The target is the head decoration protein of the Yersinia pseudotuberculosis complex.

Target sequence: MATYTEPKHIGDLLLVEVKPGWTKDRGTVVAGLNLILGTVLARVAGKYQPLDVSGISSAKKAIGILAHNIDTTNGERPAVIIARGAAVFTSALTWPTGITEAQKSTALTELETLGIITREAI

Starting binder sequence: DSLFLRLIRDVLGEEGMSNVRFDDNDNELIPPKDYEDFLRLRQKGNNFILTYNGQTYTVSDNDPEGIRFIRSKLKDFKETFLQ

Co-folded model of the target and the binder:
């Protein structure tokens, strides 16, 4: 086969990385998920999961963005998270089903407080 | 260096090369253990076998578009995991 389907990659998400090694954290994503690059994440009990606007306390707080696809169906796995000092494309973010525009605005403000800003693709 | 090693070194650079290993015959790139199922790249005869994000691609070593694809995925791996 000579046709290659280009998967989404970090350049489709990360516009500015202030400093490699500082911008990204390594952390554990909980088991039972199949997540794509750009998933907005919360951190609950020290582990990462998709933002859950129906959840409690820390599950509703945006704290990072998944930097690659990951499949944790068979157990929790380490991942790379955009955690600070970055600019990302707004259109590359993946939000939980049913999130409202007000909830997105809150999450984007939470990310901005960490030093992760969003920009529109031109 | 072989075509395989030159391809990888050209993309990863000396620093990136220090973060990966190769099998005994230099026919398979072995990434850091935590990310080894994100990217696998090996040479089998006149083909490169790339597994990237759970998808496997067979690329002839004389296919310029396939080689550009491999280079692109090596760059993505470097930028995501080796920096």
């Amino acid at each position: 086969m000579a046709t290659y389907t280009e998967p989404k990659h970090i350049g489709d998400l990360l516009l500015v990385e202030v400093k490699p090694g500082w911008t990204k954290d390594r952390g554990t994503v909980v088991a039972g998920l199949n997540l794509i690059l750009g998933t907005v994440l919360a951190r609950v009990a020290g582990k990462y999961q998709p933002l859950d606007v129906s959840g409690i306390s820390s599950a509703k707080k945006a704290i990072g963005i998944l930097a690659h696809n990951i499949d944790t169906t068979n157990g929790e796995r380490p991942a790379v998270i955009i955690a600070r000092g970055a600019a990302v494309f707004t259109s590359a973010l993946t939000w939980p089903t049913g999130i409202t525009e007000a909830q997105k605005s809150t999450a984007l403000t939470e990310l901005e407080t960490l030093g992760i800003i969003t920009r529109e693709a031109i | 260096d072989s075509l395989f090693l030159r391809l990888i070194r050209d993309v990863l650079g000396e620093e990136g090369m220090s973060n990966v290993r190769f099998d005994d015959n230099d026919n398979e790139l072995i990434p850091p253990k935590d990310y080894e199922d994100f990217l696998r790249l090996r040479q089998k005869g006149n083909n490169f076998i790339l597994t990237y994000n759970g998808q496997t691609y067979t690329v002839s070593d004389n296919d310029p578009e396939g080689i550009r694809f491999i280079r692109s995925k090596l760059k993505d791996f470097k930028e995501t995991f080796l920096q």

Every structure and outcome here is a computer prediction, not a laboratory measurement.

## Trial 1: positions 66 and 79

Do tyrosine in place of the binder's Gly66 and arginine in place of its Glu79 reduce affinity?

Result: No, predicted affinity seems steady, and neither swap is kept.

Both sit in helix 3. Arg79 packs against target Ile10 and forms a salt bridge with target Glu17, but lacks Glu79's backbone hydrogen bond to target Lys24. Tyr66 finds no lasting partner, while binder Val59 and Phe69 lose packing on target Tyr4 and Pro7, respectively. Gains and losses may cancel.

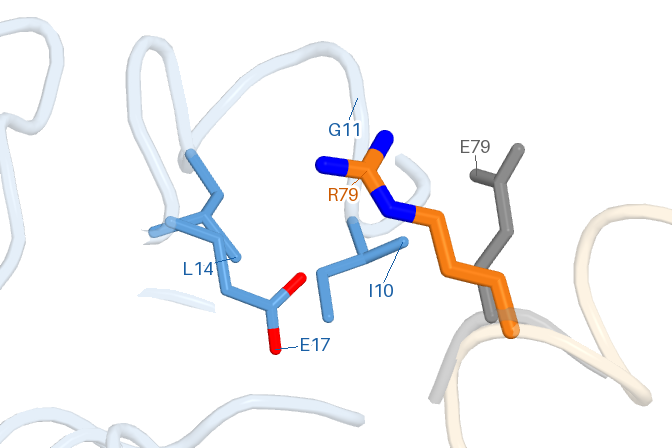
Arginine in place of Glu79 near target Ile10, Leu14 and Glu17, with the old side chain gray, the new one orange and target residues blue. Here and below, any dashes link polar atoms that lie close in one sampled model; the text follows the consensus of the predictions, so the two can differ.

## Trial 2: positions 37, 69, 76 and 80

Are glutamate in place of Asp37, isoleucine in place of Phe69, threonine in place of Asp76 and glutamine in place of Thr80 expected to increase affinity?

Result: No; a decrease is expected.

The variant has no reliable placement, so only the old contacts offer clues. Loop residue Asp37 pairs with target Arg77. In helix 3, Phe69 covers target Tyr4, Glu6 and Pro7, Asp76 touches target His9, and Thr80 meets target Ile10, Ala67 and His68. No single swap can be blamed.

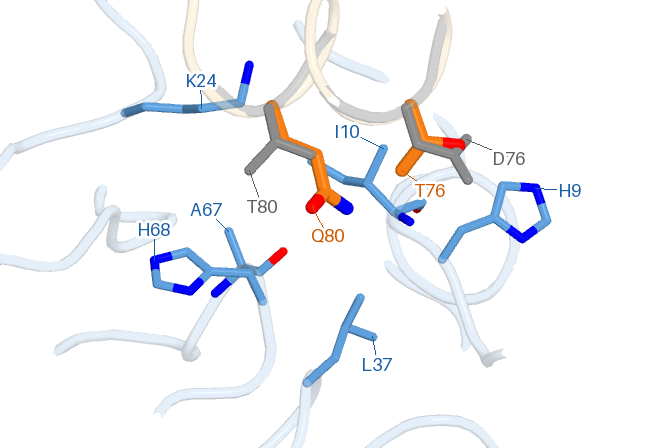
Glutamine at 80 and threonine at 76, overlaid on the earlier pose near target His9, Ile10 and His68.

## Trial 3: positions 61, 74 and 80

What do valine in place of Asp61, phenylalanine in place of Leu74 and isoleucine in place of Thr80 do to the complex?

Result: They are predicted to weaken it.

The binding arrangement becomes uncertain. Of the original residues, only Thr80 steadily touches the target. Changing loop residue Asp61 or helix residue Leu74 could disturb the binder's own fold, so this is no verdict on isoleucine alone.

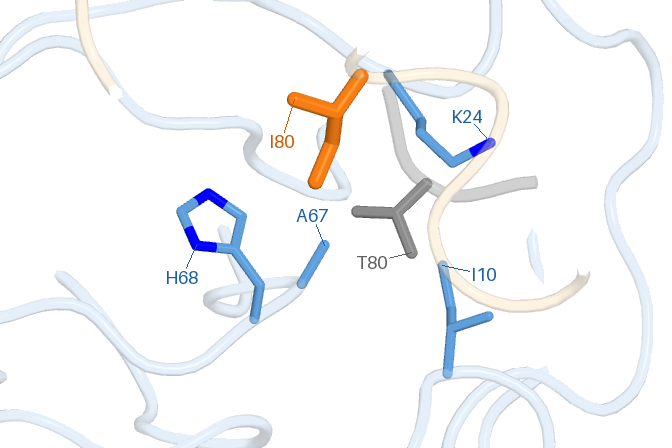
Isoleucine at 80, overlaid on the earlier pose beside target Ile10, Ala67 and His68.

## Trial 4: positions 53, 57, 79 and 81

Does binding survive arginine in place of Asn53, aspartate in place of Tyr57, phenylalanine in place of Glu79 and histidine in place of Phe81?

Result: No, predicted binding weakens.

No dependable pose emerges. Originally, loop residue Asn53 touches target Asn69, Tyr57 in strand 3 grazes the target's N-terminal loop, and Phe81 in helix 3 rests on target His68 and Val80. The more polar histidine may suit that patch poorly, though any of the swaps could contribute.

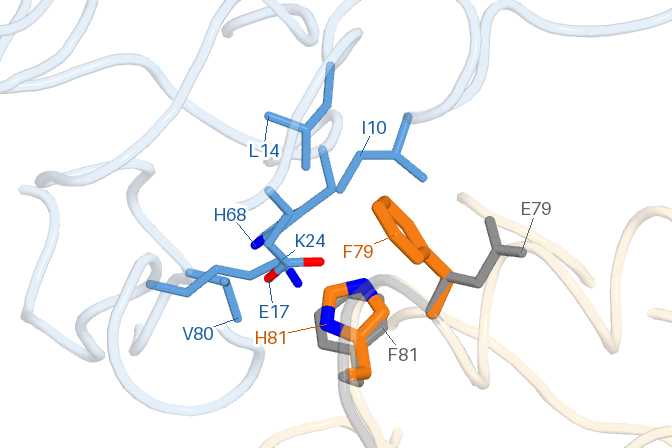
Phenylalanine at 79 and histidine at 81, overlaid on the earlier pose near target Glu17, Lys24, His68 and Val80.

## Trial 5: position 69

Does leucine in place of Phe69 reduce affinity?

Result: No, computed affinity seems steady, and the working design stays as it is.

Leucine still packs on target Tyr4 but no longer reaches Glu6 or Pro7, and binder Tyr52 also leaves that proline. A nonpolar contact with Tyr4 may be enough here, without an aromatic ring.

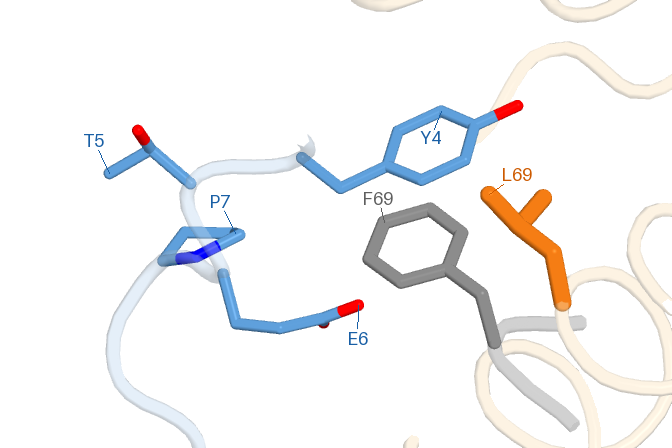
Leucine in place of Phe69 beside target Tyr4, Glu6 and Pro7.

## Trial 6: positions 35, 52, 53 and 69

Are leucine in place of Tyr35, alanine in place of Tyr52, methionine in place of Asn53 and valine in place of Phe69 expected to increase affinity?

Result: No; a decrease is expected.

The new contacts cannot be trusted. Loop residue Tyr35 normally hydrogen-bonds to target Arg26 and packs on it and Val80, while Tyr52 in strand 2 joins Phe69 on target Pro7. Shrinking all three rings plausibly removes too much packing.

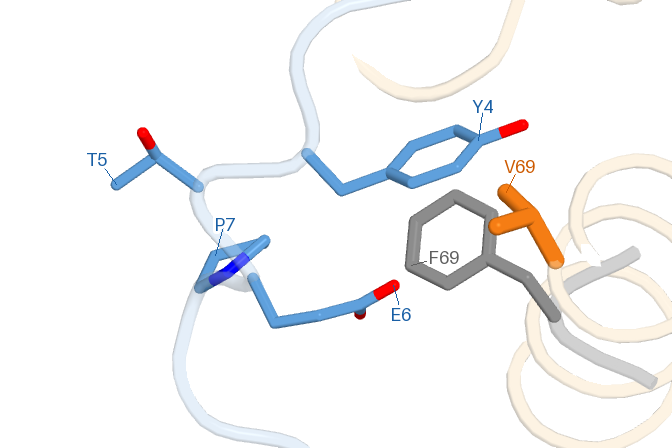
Valine in place of Phe69, with target Tyr4, Glu6 and Pro7.

## Trial 7: positions 69, 79 and 81

What do threonine in place of Phe69, tyrosine in place of Glu79 and lysine in place of Phe81 do to the complex?

Result: They weaken it in the prediction.

The binder has no clear docking position. Both phenylalanines of helix 3 give way to polar residues, probably a poor match for target Tyr4 and Val80. Lys81 would also bring positive charge near target Arg26.

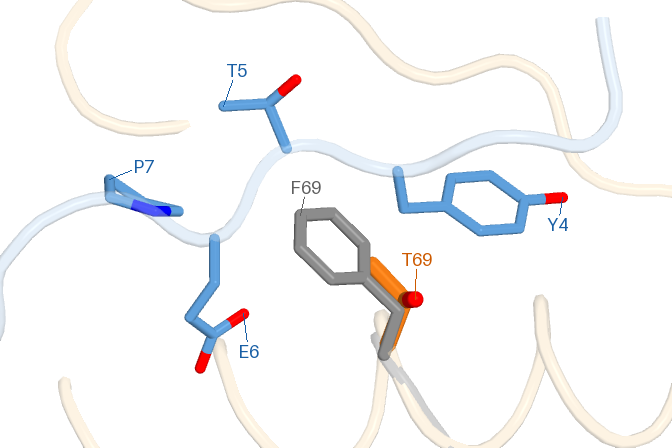
Threonine at 69, overlaid on the earlier pose near target Tyr4, Glu6 and Pro7.

## Trial 8: positions 35, 38, 76 and 83

Does binding survive tryptophan in place of Tyr35, arginine in place of Phe38, serine in place of Asp76 and arginine in place of Gln83?

Result: No, modelled binding weakens.

The pose is unresolved. Loop residue Phe38 had rested on target His68, and the terminal Gln83 only brushed the target. Tryptophan may crowd Tyr35's site, or Arg38 may be repelled by the target's nearby arginines.

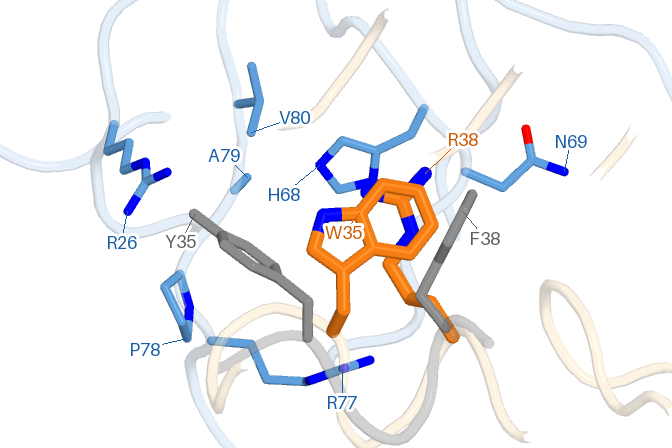
Tryptophan at 35 and arginine at 38, overlaid on the earlier pose near target Arg26, His68 and Arg77.

## Trial 9: positions 29, 53 and 58

Do glycine in place of Leu29, aspartate in place of Asn53 and arginine in place of Thr58 reduce affinity?

Result: No, predicted affinity seems unchanged, and the swaps are dropped.

Asp53 adds a hydrogen bond to its packing on target Asn69. Binder Tyr35 loses its hydrogen bond to target Arg26 but gains packing on Pro78, perhaps an even trade overall. Loop position 29 and strand position 58 make little or no contact either way.

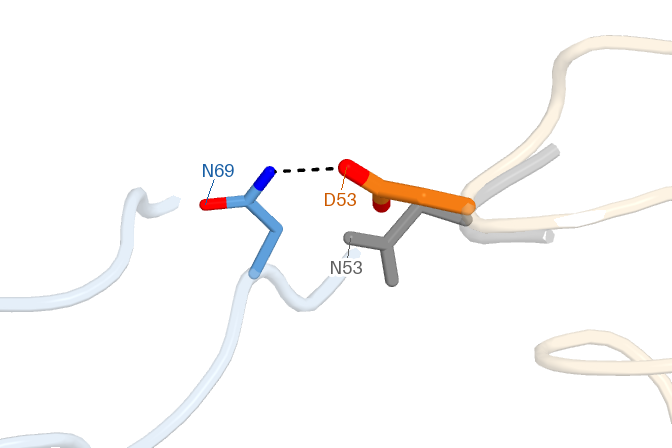
Aspartate in place of Asn53 beside target Asn69.

## Trial 10: positions 34, 37 and 83

Are valine in place of Asp34, glutamine in place of Asp37 and lysine in place of Gln83 expected to increase affinity?

Result: No; a decrease is expected.

No convincing complex forms. Asp34 had packed on target Pro78, and Asp37 had formed the salt bridge with target Arg77. Removing both negative charges from a loop facing arginines is a plausible cause.

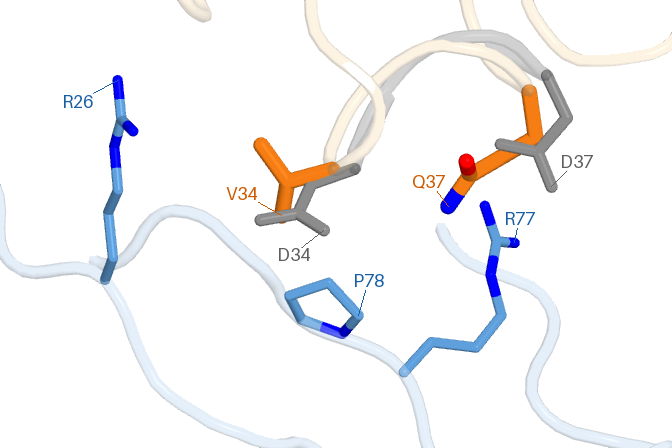
Valine at 34 and glutamine at 37, overlaid on the earlier pose near target Arg26, Arg77 and Pro78.

## Trial 11: positions 53, 60, 72 and 79

What do glutamine in place of Asn53, alanine in place of Ser60, arginine in place of Ser72 and arginine in place of Glu79 do to the complex?

Result: They are predicted to strengthen it, and all four enter the working design.

In helix 3, Arg72 forms a salt bridge with target Glu6, which serine only grazed. Arg79 pairs with target Glu17, packs on Ile10 and hydrogen-bonds to the Leu14 backbone, this time keeping the backbone bond to Lys24. Gln53 hydrogen-bonds to target Asn69, while Ala60 makes no steady contact. Matching the target's glutamates probably helps, although Arg79 brought no net gain with its partner in trial 1.

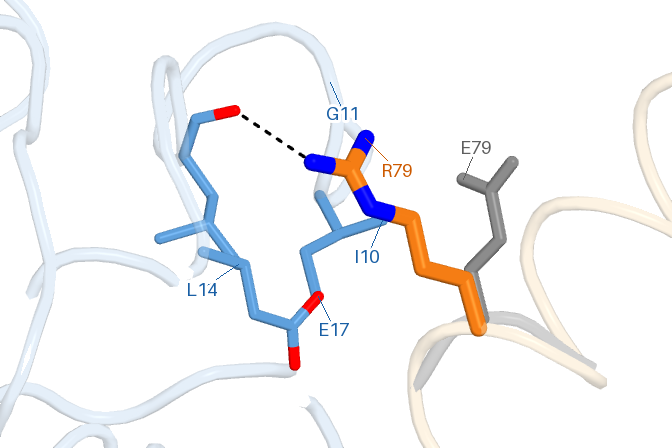
Arginine in place of Glu79 among target Ile10, Leu14 and Glu17.

## Trial 12: positions 16 and 56

Does binding survive asparagine in place of Gly16 and glutamate in place of Thr56?

Result: Yes, and predicted binding improves, so both are kept.

Neither position, in helix 2 and strand 3 respectively, holds the target before or after. Elsewhere, binder Gln53 gains packing on target Asn69, and binder Asp76 on target Ile10. The effect may be indirect; the contacts do not explain it.

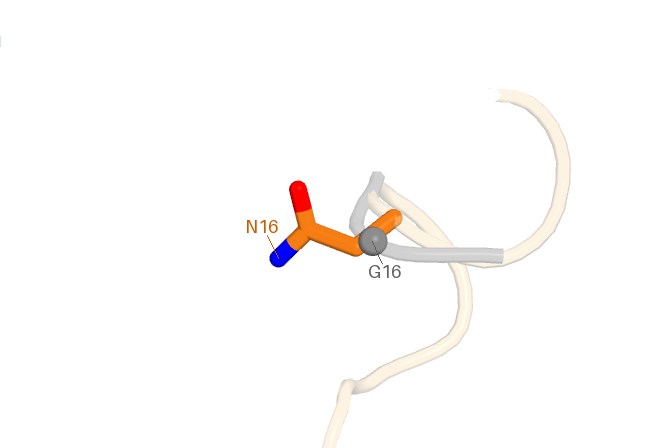
Asparagine in place of Gly16, with no target residue close enough to draw.

## Trial 13: position 80

Does isoleucine in place of Thr80 reduce affinity?

Result: No, computed affinity seems to increase, and the swap is carried forward.

In the working design, threonine touches target Ala67 and His68. Isoleucine keeps His68 and reaches Ile10 and Val80, suggesting that a larger, nonpolar branched side chain fills this greasy patch better. The same swap featured in trial 3, where its companions or the earlier background presumably account for the decline.

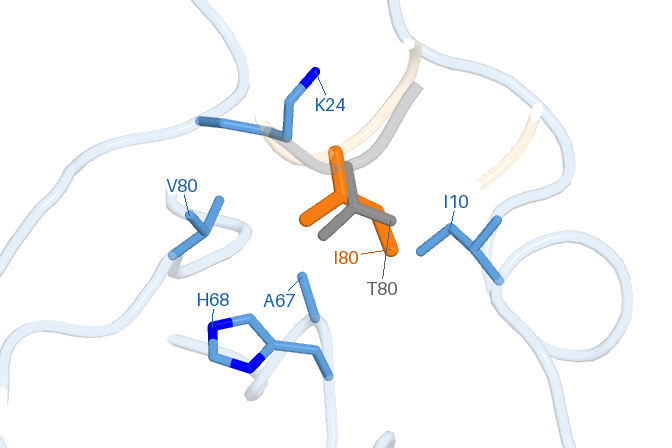
Isoleucine in place of Thr80 among target Ile10, Ala67, His68 and Val80.

## Trial 14: positions 52 and 80

Are valine in place of Tyr52 and methionine in place of Ile80 expected to increase affinity?

Result: No; a large decrease is expected.

Val52 falls short of target Pro7. Met80 touches target Ala67 and His68 but gives up Ile10 and Val80, and binder Tyr35 and Phe81 both lose His68. Shape seems to matter as well as greasiness at 80, though the valine may share the blame.

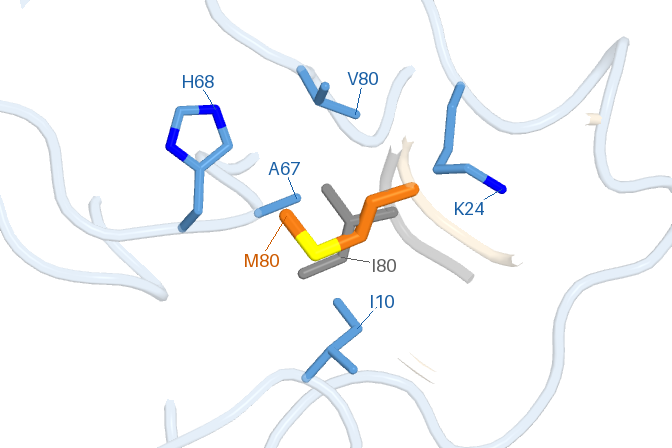
Methionine in place of Ile80 near target Ile10, Ala67, His68 and Val80.

## Trial 15: positions 65 and 69

What do lysine in place of Glu65 and leucine in place of Phe69 do to the complex?

Result: They are predicted to weaken it.

In helix 3, Lys65 packs on target Met1 and Tyr4, going beyond glutamate's glancing touch, and Leu69 keeps phenylalanine's contacts with Tyr4 and Glu6. Nothing in these contacts explains the decline. Leucine was tolerated in trial 5, which points tentatively to the lysine or the changed background.

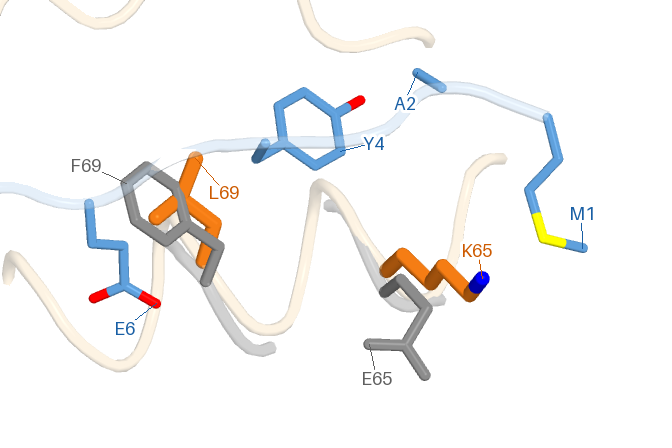
Leucine at 69 and lysine at 65 near target Met1, Tyr4 and Glu6.

## Trial 16: positions 18, 38 and 73

Does binding survive lysine in place of Ser18, threonine in place of Phe38 and asparagine in place of Lys73?

Result: Yes, and modelled binding improves, so all three join the working design.

In helix 3, Asn73 trades lysine's salt bridge with target Glu6 for packing on Pro7 and a hydrogen bond to His9. Binder Gln53 and Phe69 also settle on that proline as Tyr52 leaves it. Thr38 gives up target His68, and Lys18 in helix 2 stays clear of the target. With Arg72 already pairing with Glu6, a short polar residue may fit better at 73, though its share is not isolated.

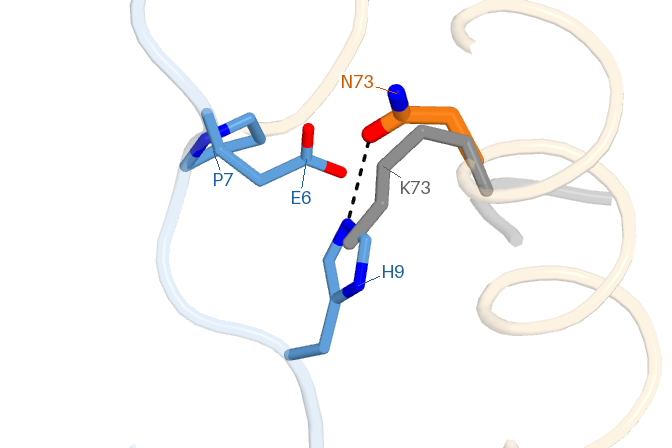
Asparagine in place of Lys73 beside target Glu6, Pro7 and His9.

## Trial 17: positions 34, 35, 37 and 65

Do glutamate in place of Asp34, lysine in place of Tyr35, leucine in place of Asp37 and aspartate in place of Glu65 reduce affinity?

Result: Yes, predicted affinity seems to fall sharply.

The binder loses any reliable pose. Tyr35 had spanned target Arg26, Pro78, Ala79 and Val80. Lysine replaces that ring with a positive charge near Arg26, while Leu37 cannot pair with target Arg77. These seem likelier causes than the two swaps that preserve charge.

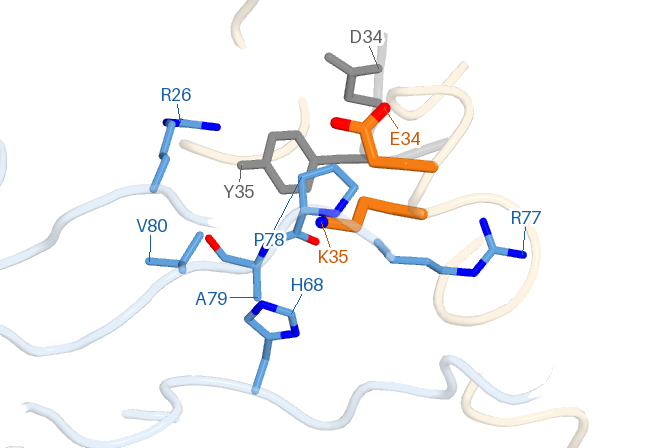
Lysine at 35 and glutamate at 34, overlaid on the earlier pose near target Arg26, Pro78 and Val80.

## What the predictions favor

The best design comes from trial 16, carries the swaps of trials 11, 12, 13 and 16, and is predicted to bind far better than the start.

Final binder sequence: DSLFLRLIRDVLGEENMKNVRFDDNDNELIPPKDYEDTLRLRQKGNNFILTYQGQEYTVADNDPEGIRFIRRNLKDFKRIFLQ

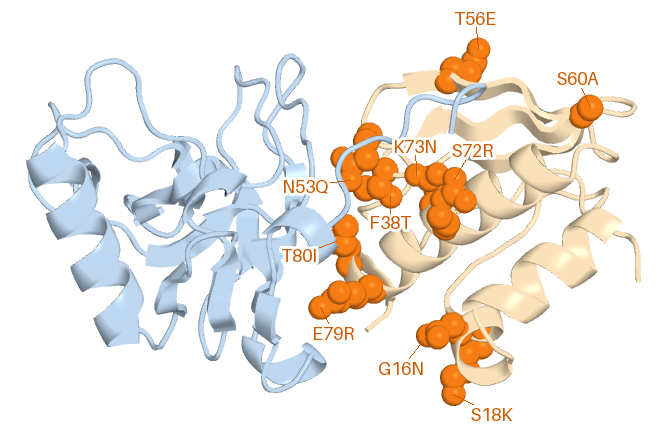
The final complex, with the target pale blue, the binder pale orange and side chains that differ from the start as orange spheres.

The predictions favor a binder whose helix 3 matches the target point by point. That means a sizeable nonpolar residue at 69 against target Tyr4, arginines at 72 and 79 for target Glu6 and Glu17, and a short polar residue at 73 for target His9. Isoleucine at 80, the only improvement isolated by a single swap, joins Phe81 on the patch formed by target Ile10, His68 and Val80.

In the loops, they favor tyrosine at 35 against target Arg26, aspartate at 37 for target Arg77, and a hydrogen-bonding residue such as glutamine at 53 for target Asn69.

They disfavor variants that put small residues at 69, polar ones at 81 or methionine at 80, replace Tyr35, or remove the charge at 37. Each warning comes from combined swaps, so it is less certain for any one position.